# Shaping a minibinder against a serine acetyltransferase

The target was serine acetyltransferase from Candidatus Fimimorpha faecalis, possibly a single domain of it: MQHSVTIGKLDTHDAPVIEENVFIGARAVILGNITIGKNSKIGAGAVVLTDVPPNCTAVGVPAKIIKRED

The starting design was an 85-residue minibinder: SRRVRRAFADRFVEIVQNDPEYSRFFREAAEADEADDGRTNVANFRIGSDTVLMEINSEYMTALMTRLARRISDELGLKLTVIVN

Computed backbone of the complex, before any changes:
């Protein structure tokens, strides 16, 4: 659990988990203690309410999760 | 609490979608397709049963996000803590 928190500067209790190779656009908002899976992209201005699986893109308000095909 | 988190999140999205100041703020970023500096970003919210912790690492987001978070926290009877990195 704690080993997945690698790039956020957050306290240890209930921190969001941002996995490796995640790209996060400007003004993004993460609501809740969720996991952003590896190789995923959070679009600029996105408001993310749920876990984002690996290899996905989250865009919009509320964010829509779209699988990456590449 | 899942119930409290859902209420906070739903209200957050509702306000952003219906208040032009907030909707423009997020849409402007989306239209510019801007990247963060890799530090990321962001307002992160940890929502407990009677508390909201907002951690934010962007000066230009801080005032707007604090105002929004305070409004929702007051509506829901939650104690708001803001950490600016």
């Amino acid at each position: 659990m704690q080993h997945s928190v690698t790039i956020g500067k957050l306290d240890t209790h209930d921190a969001p988990v941002i996995e490796e190779n995640v790209f996060i656009g400007a003004r993004a908002v993460i609501l809740g203690n969720i996991t952003i899976g590896k190789n995923s992209k959070i679009g600029a201005g996105a408001v993310v309410l749920t876990d984002v699986p690996p290899n996905c893109t989250a865009v919009g308000v509320p964010a829509k999760i779209i699988k990456r095909e590449d | 609490s899942r119930r409290v988190r859902r209420a906070f999140a739903d209200r957050f999205v509702e306000i952003v979608q219906n208040d032009p100041e907030y909707s423009r703020f997020f849409r402007e970023a989306a239209e510019a397709d801007e990247a963060d500096d890799g530090r990321t970003n962001v307002a992160n919210f940890r929502i407990g049963s009677d508390t909201v912790l907002m951690e934010i690492n962007s000066e230009y987001m801080t005032a707007l996000m604090t105002r929004l978070a305070r409004r929702i926290s007051d509506e829901l009877g939650l104690k708001l803590t803001v950490i600016v990195n």

All structures and effects on binding described here were computed, and none was measured.

The site combined a hydrophobic surface, including target Val29, Leu31, Val47, Leu49 and Val61, with an accessible strand running from Arg27 to Leu31. In the starting design, the binder's first two helices covered this surface and reached target Arg27, while its first strand formed backbone hydrogen bonds with target Ala28, Ile30 and Gly32. Each round applied one or two replacements to the parent, the best design up to that point.

## Round 1: Glu55Ala + Met61Glu

Glu55Ala + Met61Glu ranked higher than the starting design and became the parent. In the binder's second strand, position 55 gave up its contact with target Leu10. In its third helix, Met61 had rested against target Arg27, which the glutamate only grazed. Moving a negative charge toward that arginine may have helped, but the thinner contacts did not explain the gain, and neither replacement was tested alone.

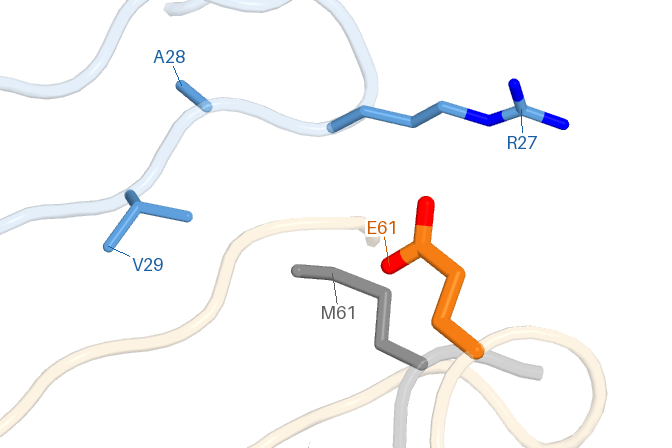
Met61Glu is shown with target Arg27, Ala28 and Val29, with the old side chain gray, the new one orange and target residues blue. Throughout, dashed lines are the polar contacts of just the one model drawn; the text follows the consensus of the predictions, so the two can differ.

## Round 2: Phe25Leu + Ala43Leu

Phe25Leu + Ala43Leu ranked lower and was dropped. Leu25, in the binder's second helix, still lay against target Arg27 but lacked the backbone hydrogen bond Phe25 had made to it. Leu43, in the first strand, reached target Val29 and stayed paired with Ile30, but no longer with Ala28. The binder moved, and its Glu28 lost a salt bridge to target Arg27.

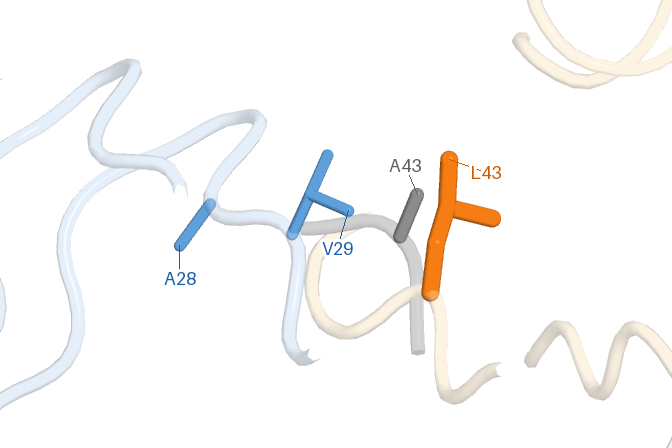
Ala43Leu is shown with target Ala28 and Val29.

## Round 3: Phe25Glu + Leu53Met

With Phe25Glu + Leu53Met, the model judged binding less likely, so the parent stayed. Binder Glu25 formed a salt bridge with target Arg27, but its backbone hydrogen bond and the bridge from binder Glu28 disappeared as the binder repositioned. One ion pair had apparently just displaced another. In the second strand, Met53 lost the leucine's hydrophobic contacts with target Ile7 and Leu10.

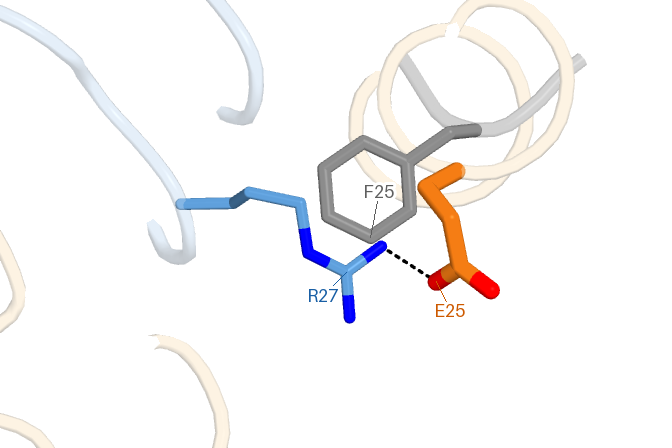
Phe25Glu is shown with target Arg27.

## Round 4: Asn44Phe + Leu53Trp

Asn44Phe + Leu53Trp ranked about level with the parent and was not kept. In an altered pose, first-strand position 44 exchanged target Pro16 for Ile7, Ile18, Ile24 and Ile30. Binder Trp53 retained target Leu10 but not Ile7. An aromatic ring suits a cluster of isoleucines, yet the added contact brought no net advantage.

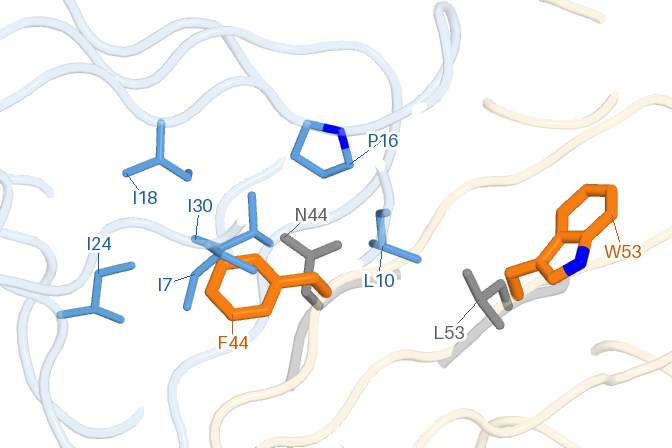
Asn44Phe + Leu53Trp is shown with target Ile7, Leu10, Pro16, Ile18, Ile24 and Ile30.

## Round 5: Phe25Asn + Arg46His

The design carrying Phe25Asn + Arg46His ranked lower and was set aside. First-strand His46 kept the arginine's contact with target Ala15, added Pro16 and hydrogen-bonded to the Asp14 backbone. Binder Asn25, however, scarcely reached target Arg27, and binder Glu28 and Ala29 lost their respective links to target Arg27 and Ala44. Losses along the helix plausibly outweighed gains on the strand.

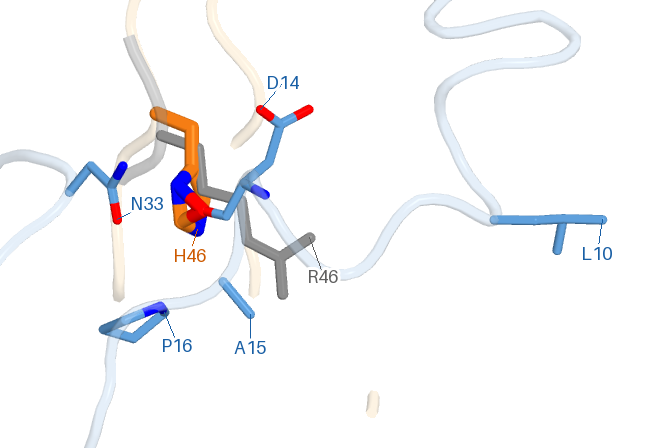
Arg46His is shown with target residues including Asp14, Ala15 and Pro16.

## Round 6: Phe45Arg + Arg46Gln

Phe45Arg + Arg46Gln was less likely to bind, by the model, and was discarded. Binder Phe45 had covered target Val29 and Leu31 and made backbone hydrogen bonds with Ile30 and Gly32. Arginine kept none of these, and binder Gln46 left target Asp14 and Ala15 to brush Ile18. The binder shifted and neighboring strand bonds broke, suggesting that a charge was ill suited to this nonpolar patch.

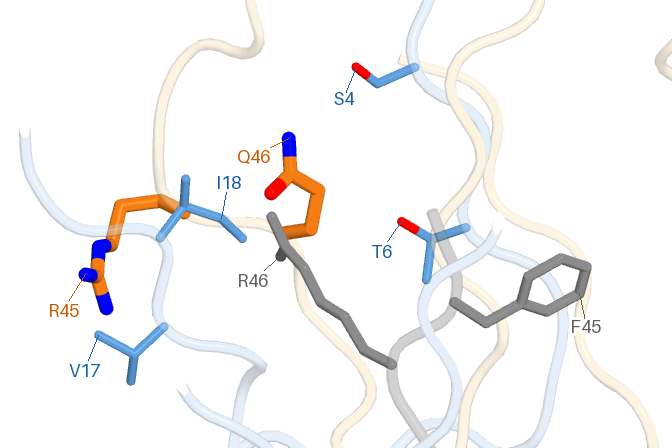
Phe45Arg + Arg46Gln is shown with target Ser4, Thr6, Val17 and Ile18, the old binder overlaid on the new pose.

## Round 7: Asp36Pro + Ile83Met

Asp36Pro + Ile83Met left the ranking essentially unchanged, and the parent was retained. Binder loop position 36 traded target Gly25 and Ala26 for Phe23, while third-strand position 83 lost a faint contact with target Val5. Proline sits well against aromatic rings, so the exchange may have been roughly even.

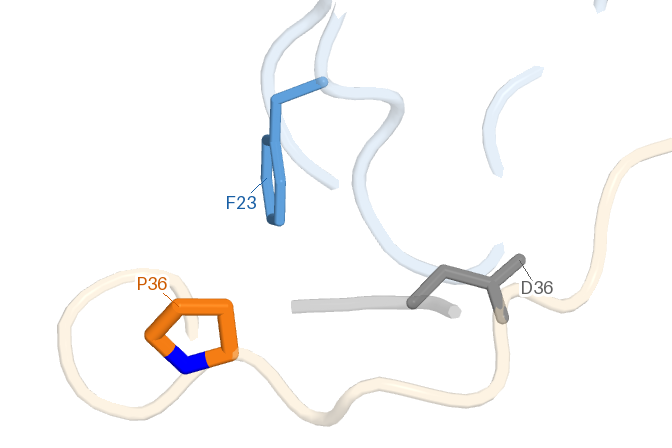
Asp36Pro is shown with target Phe23, the old binder overlaid on the new pose.

## Round 8: Phe25Met + Ala29Asp

Phe25Met + Ala29Asp ranked below the parent and went no further. Binder Met25 kept the backbone hydrogen bond to target Arg27 but lost the ring's packing. One helical turn away, Ala29 had nestled against target Arg27 and Ala44, whereas aspartate only skimmed the arginine. The pose changed and binder Glu28 lost its salt bridge. An acid near a base did not guarantee an ion pair.

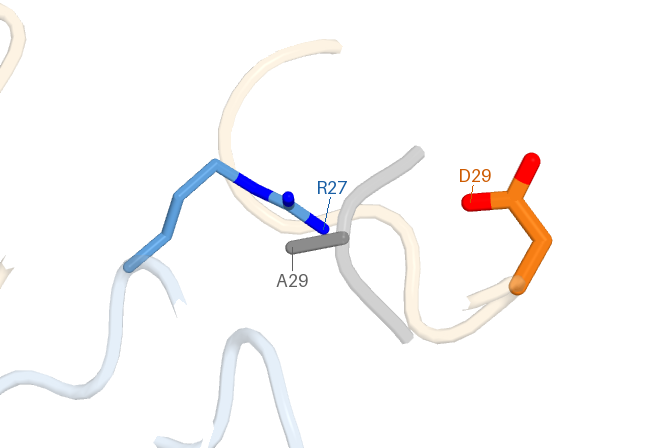
Ala29Asp is shown with target Arg27, the old binder overlaid on the new pose.

## Round 9: Val16Gln + Ala43Leu

Val16Gln + Ala43Leu ranked far lower and was rejected. The binder could not be placed reliably, so its new contacts were unknown. In the parent, first-helix Val16 had met target Val61, and binder Ala43 had paired with the target strand. A polar amide at a hydrophobic contact and extra bulk on the strand could both have contributed.

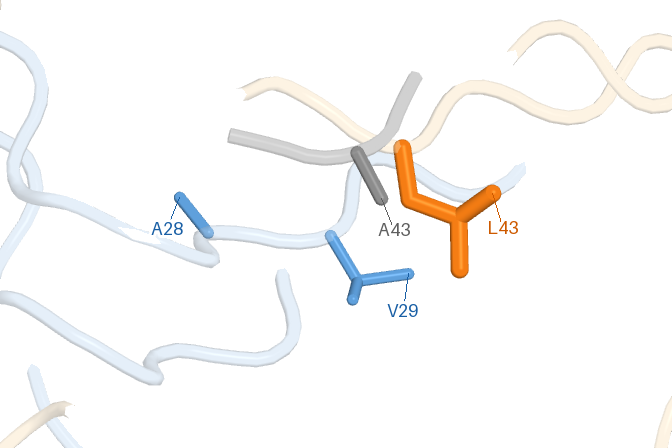
Ala43Leu is shown with target Ala28 and Val29.

## Round 10: Glu61Trp

Glu61Trp alone made binding less likely in the model, so glutamate stayed. The tryptophan lay against target Arg27 more fully than the glutamate had. Together with round 1, this suggested that a complementary charge at binder position 61 was worth more than nonpolar contact.

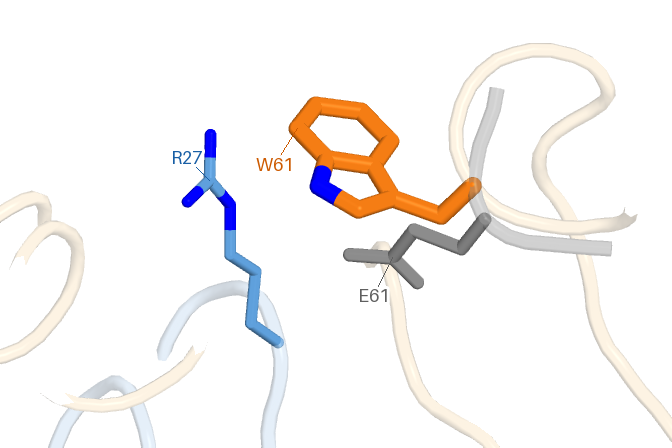
Glu61Trp is shown with target Arg27.

## Round 11: Val16Phe

Val16Phe fell far below the parent in rank and was not adopted. The ring kept the valine's contact with target Val61 and added Val47, but the binder was displaced and its Ala29 parted from target Ala44. Although suitably hydrophobic, phenylalanine was probably too large to let the helices settle.

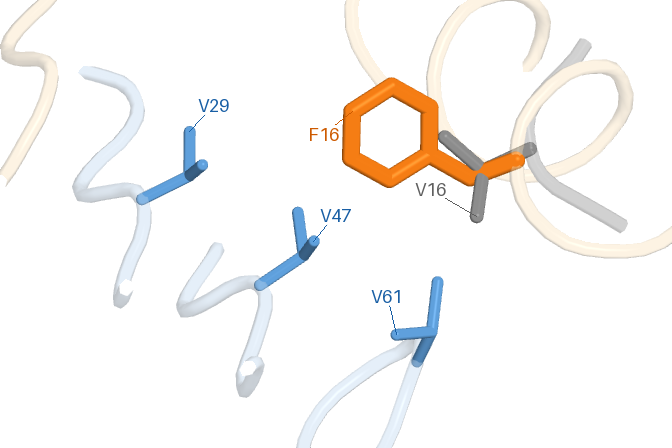
Val16Phe is shown with target Val29, Val47 and Val61.

## Round 12: Gln17Tyr + Phe25Asp

The model found Gln17Tyr + Phe25Asp far less likely to bind, and the parent stood. No dependable arrangement of the complex emerged. First-helix Gln17 had hydrogen-bonded to the backbone of target Val61, and binder Phe25 had held target Arg27, so the pair may have removed an anchor from each helix.

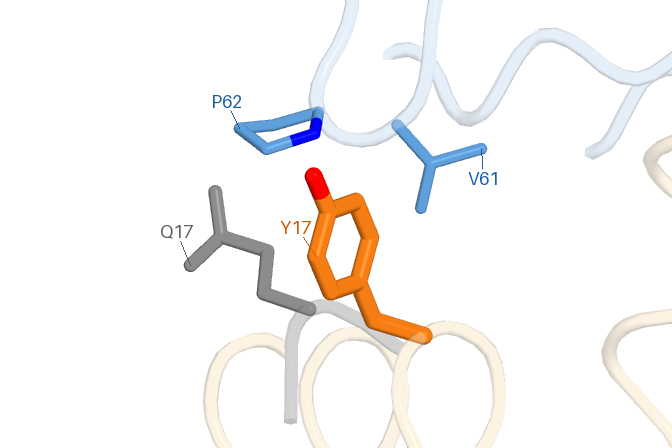
Gln17Tyr is shown with target Val61 and Pro62.

## Round 13: Asp50Leu

Asp50Leu ranked higher and became the new parent. The second-strand aspartate had made no lasting contact, whereas leucine settled against target Gly32. As the binder shifted, its Thr51 paired with the backbone of target Asp14 and touched Ala15, and its Ala9 met target Leu49. Some contacts lapsed, including the backbone bond from binder Asn41 to target Arg27. Removing a charge and adding nonpolar surface probably helped the second strand approach the target.

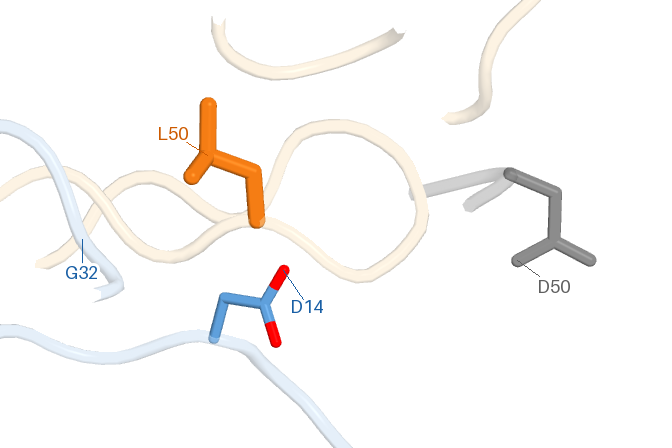
Asp50Leu is shown with target Asp14 and Gly32, the old binder overlaid on the new pose.

## Round 14: Ala29Ile

Ala29Ile ranked far lower than the new parent and was dropped. Isoleucine kept the alanine's contacts with target Arg27 and Ala44 and added Ala26, but the salt bridge from binder Glu28 to target Arg27 broke. The branched side chain presumably crowded a space that suited a methyl group.

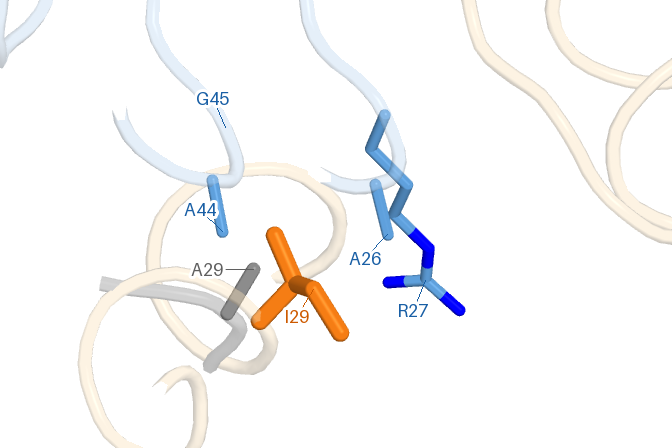
Ala29Ile is shown with target Ala26, Arg27, Ala44 and Gly45.

## Round 15: Arg39Met + Ala55Asp

Arg39Met + Ala55Asp lowered the ranking and was not carried forward. Binder loop position 39, previously without a stable partner, just brushed target His3. Binder Asp55 preserved the alanine's backbone pairing with target Arg27 and Ala28, touched Ile24 and hydrogen-bonded to Ala26. Along the same strand, however, binder Thr51 lost its links to target Asp14 and Pro16. Accommodating the charge may have strained the pairing.

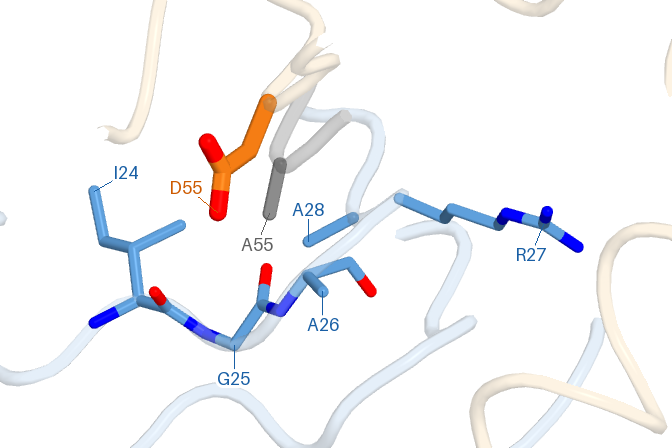
Ala55Asp is shown with target Ile24 through Ala28.

## Round 16: Ser73Ala + Ile83Arg

Ser73Ala + Ile83Arg was more likely to bind, by the model, and was kept. Neither position, in the binder's third helix and third strand respectively, engaged the target consistently before or after, and binder Leu53 lost contact with target Ile18. The contacts did not explain the gain, although alanine's preference for helices might have steadied the fold.

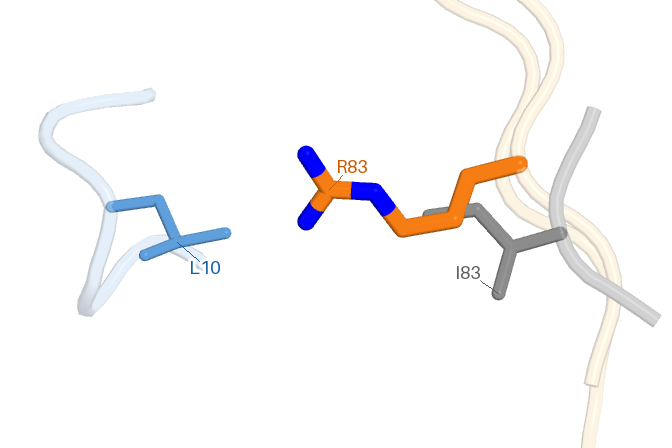
Ile83Arg is shown with target Leu10.

## The resulting design and the target's preferences

The best design overall came from round 16: SRRVRRAFADRFVEIVQNDPEYSRFFREAAEADEADDGRTNVANFRIGSLTVLMAINSEYETALMTRLARRIADELGLKLTVRVN

It carried Asp50Leu + Glu55Ala + Met61Glu + Ser73Ala + Ile83Arg, ranked far higher than the start and had a confidently predicted interface. Its second strand had taken over the backbone pairing originally made by the first.

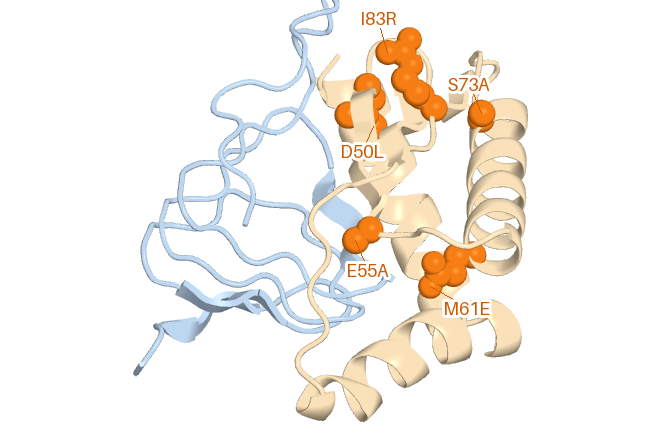
The whole final complex is shown with the target pale blue, the binder pale orange and side chains that differ from the start as orange spheres.

The predictions favored hydrophobic cover from binder Phe12, Val13, Val16 and Phe26 over the surface around target Val29, Val47 and Val61, with binder Gln17 supplying a hydrogen bond. They also favored backbone pairing through binder Thr51, Leu53 and Ala55, preceded by a nonpolar residue at position 50.

Around target Arg27, the preferred binder offered aromatic Phe25, small Ala29 and acids at positions 28 and 61. Every design seen to lose the Glu28 salt bridge ranked lower. So did every design replacing Phe25, although that position was never changed alone.

The clearest changes to avoid were extra bulk at binder positions 16 and 29 and tryptophan at 61. Each added local contact yet lowered the ranking. The predictions favored side chains that fitted their space and left the surrounding hydrogen bonds and salt bridges intact.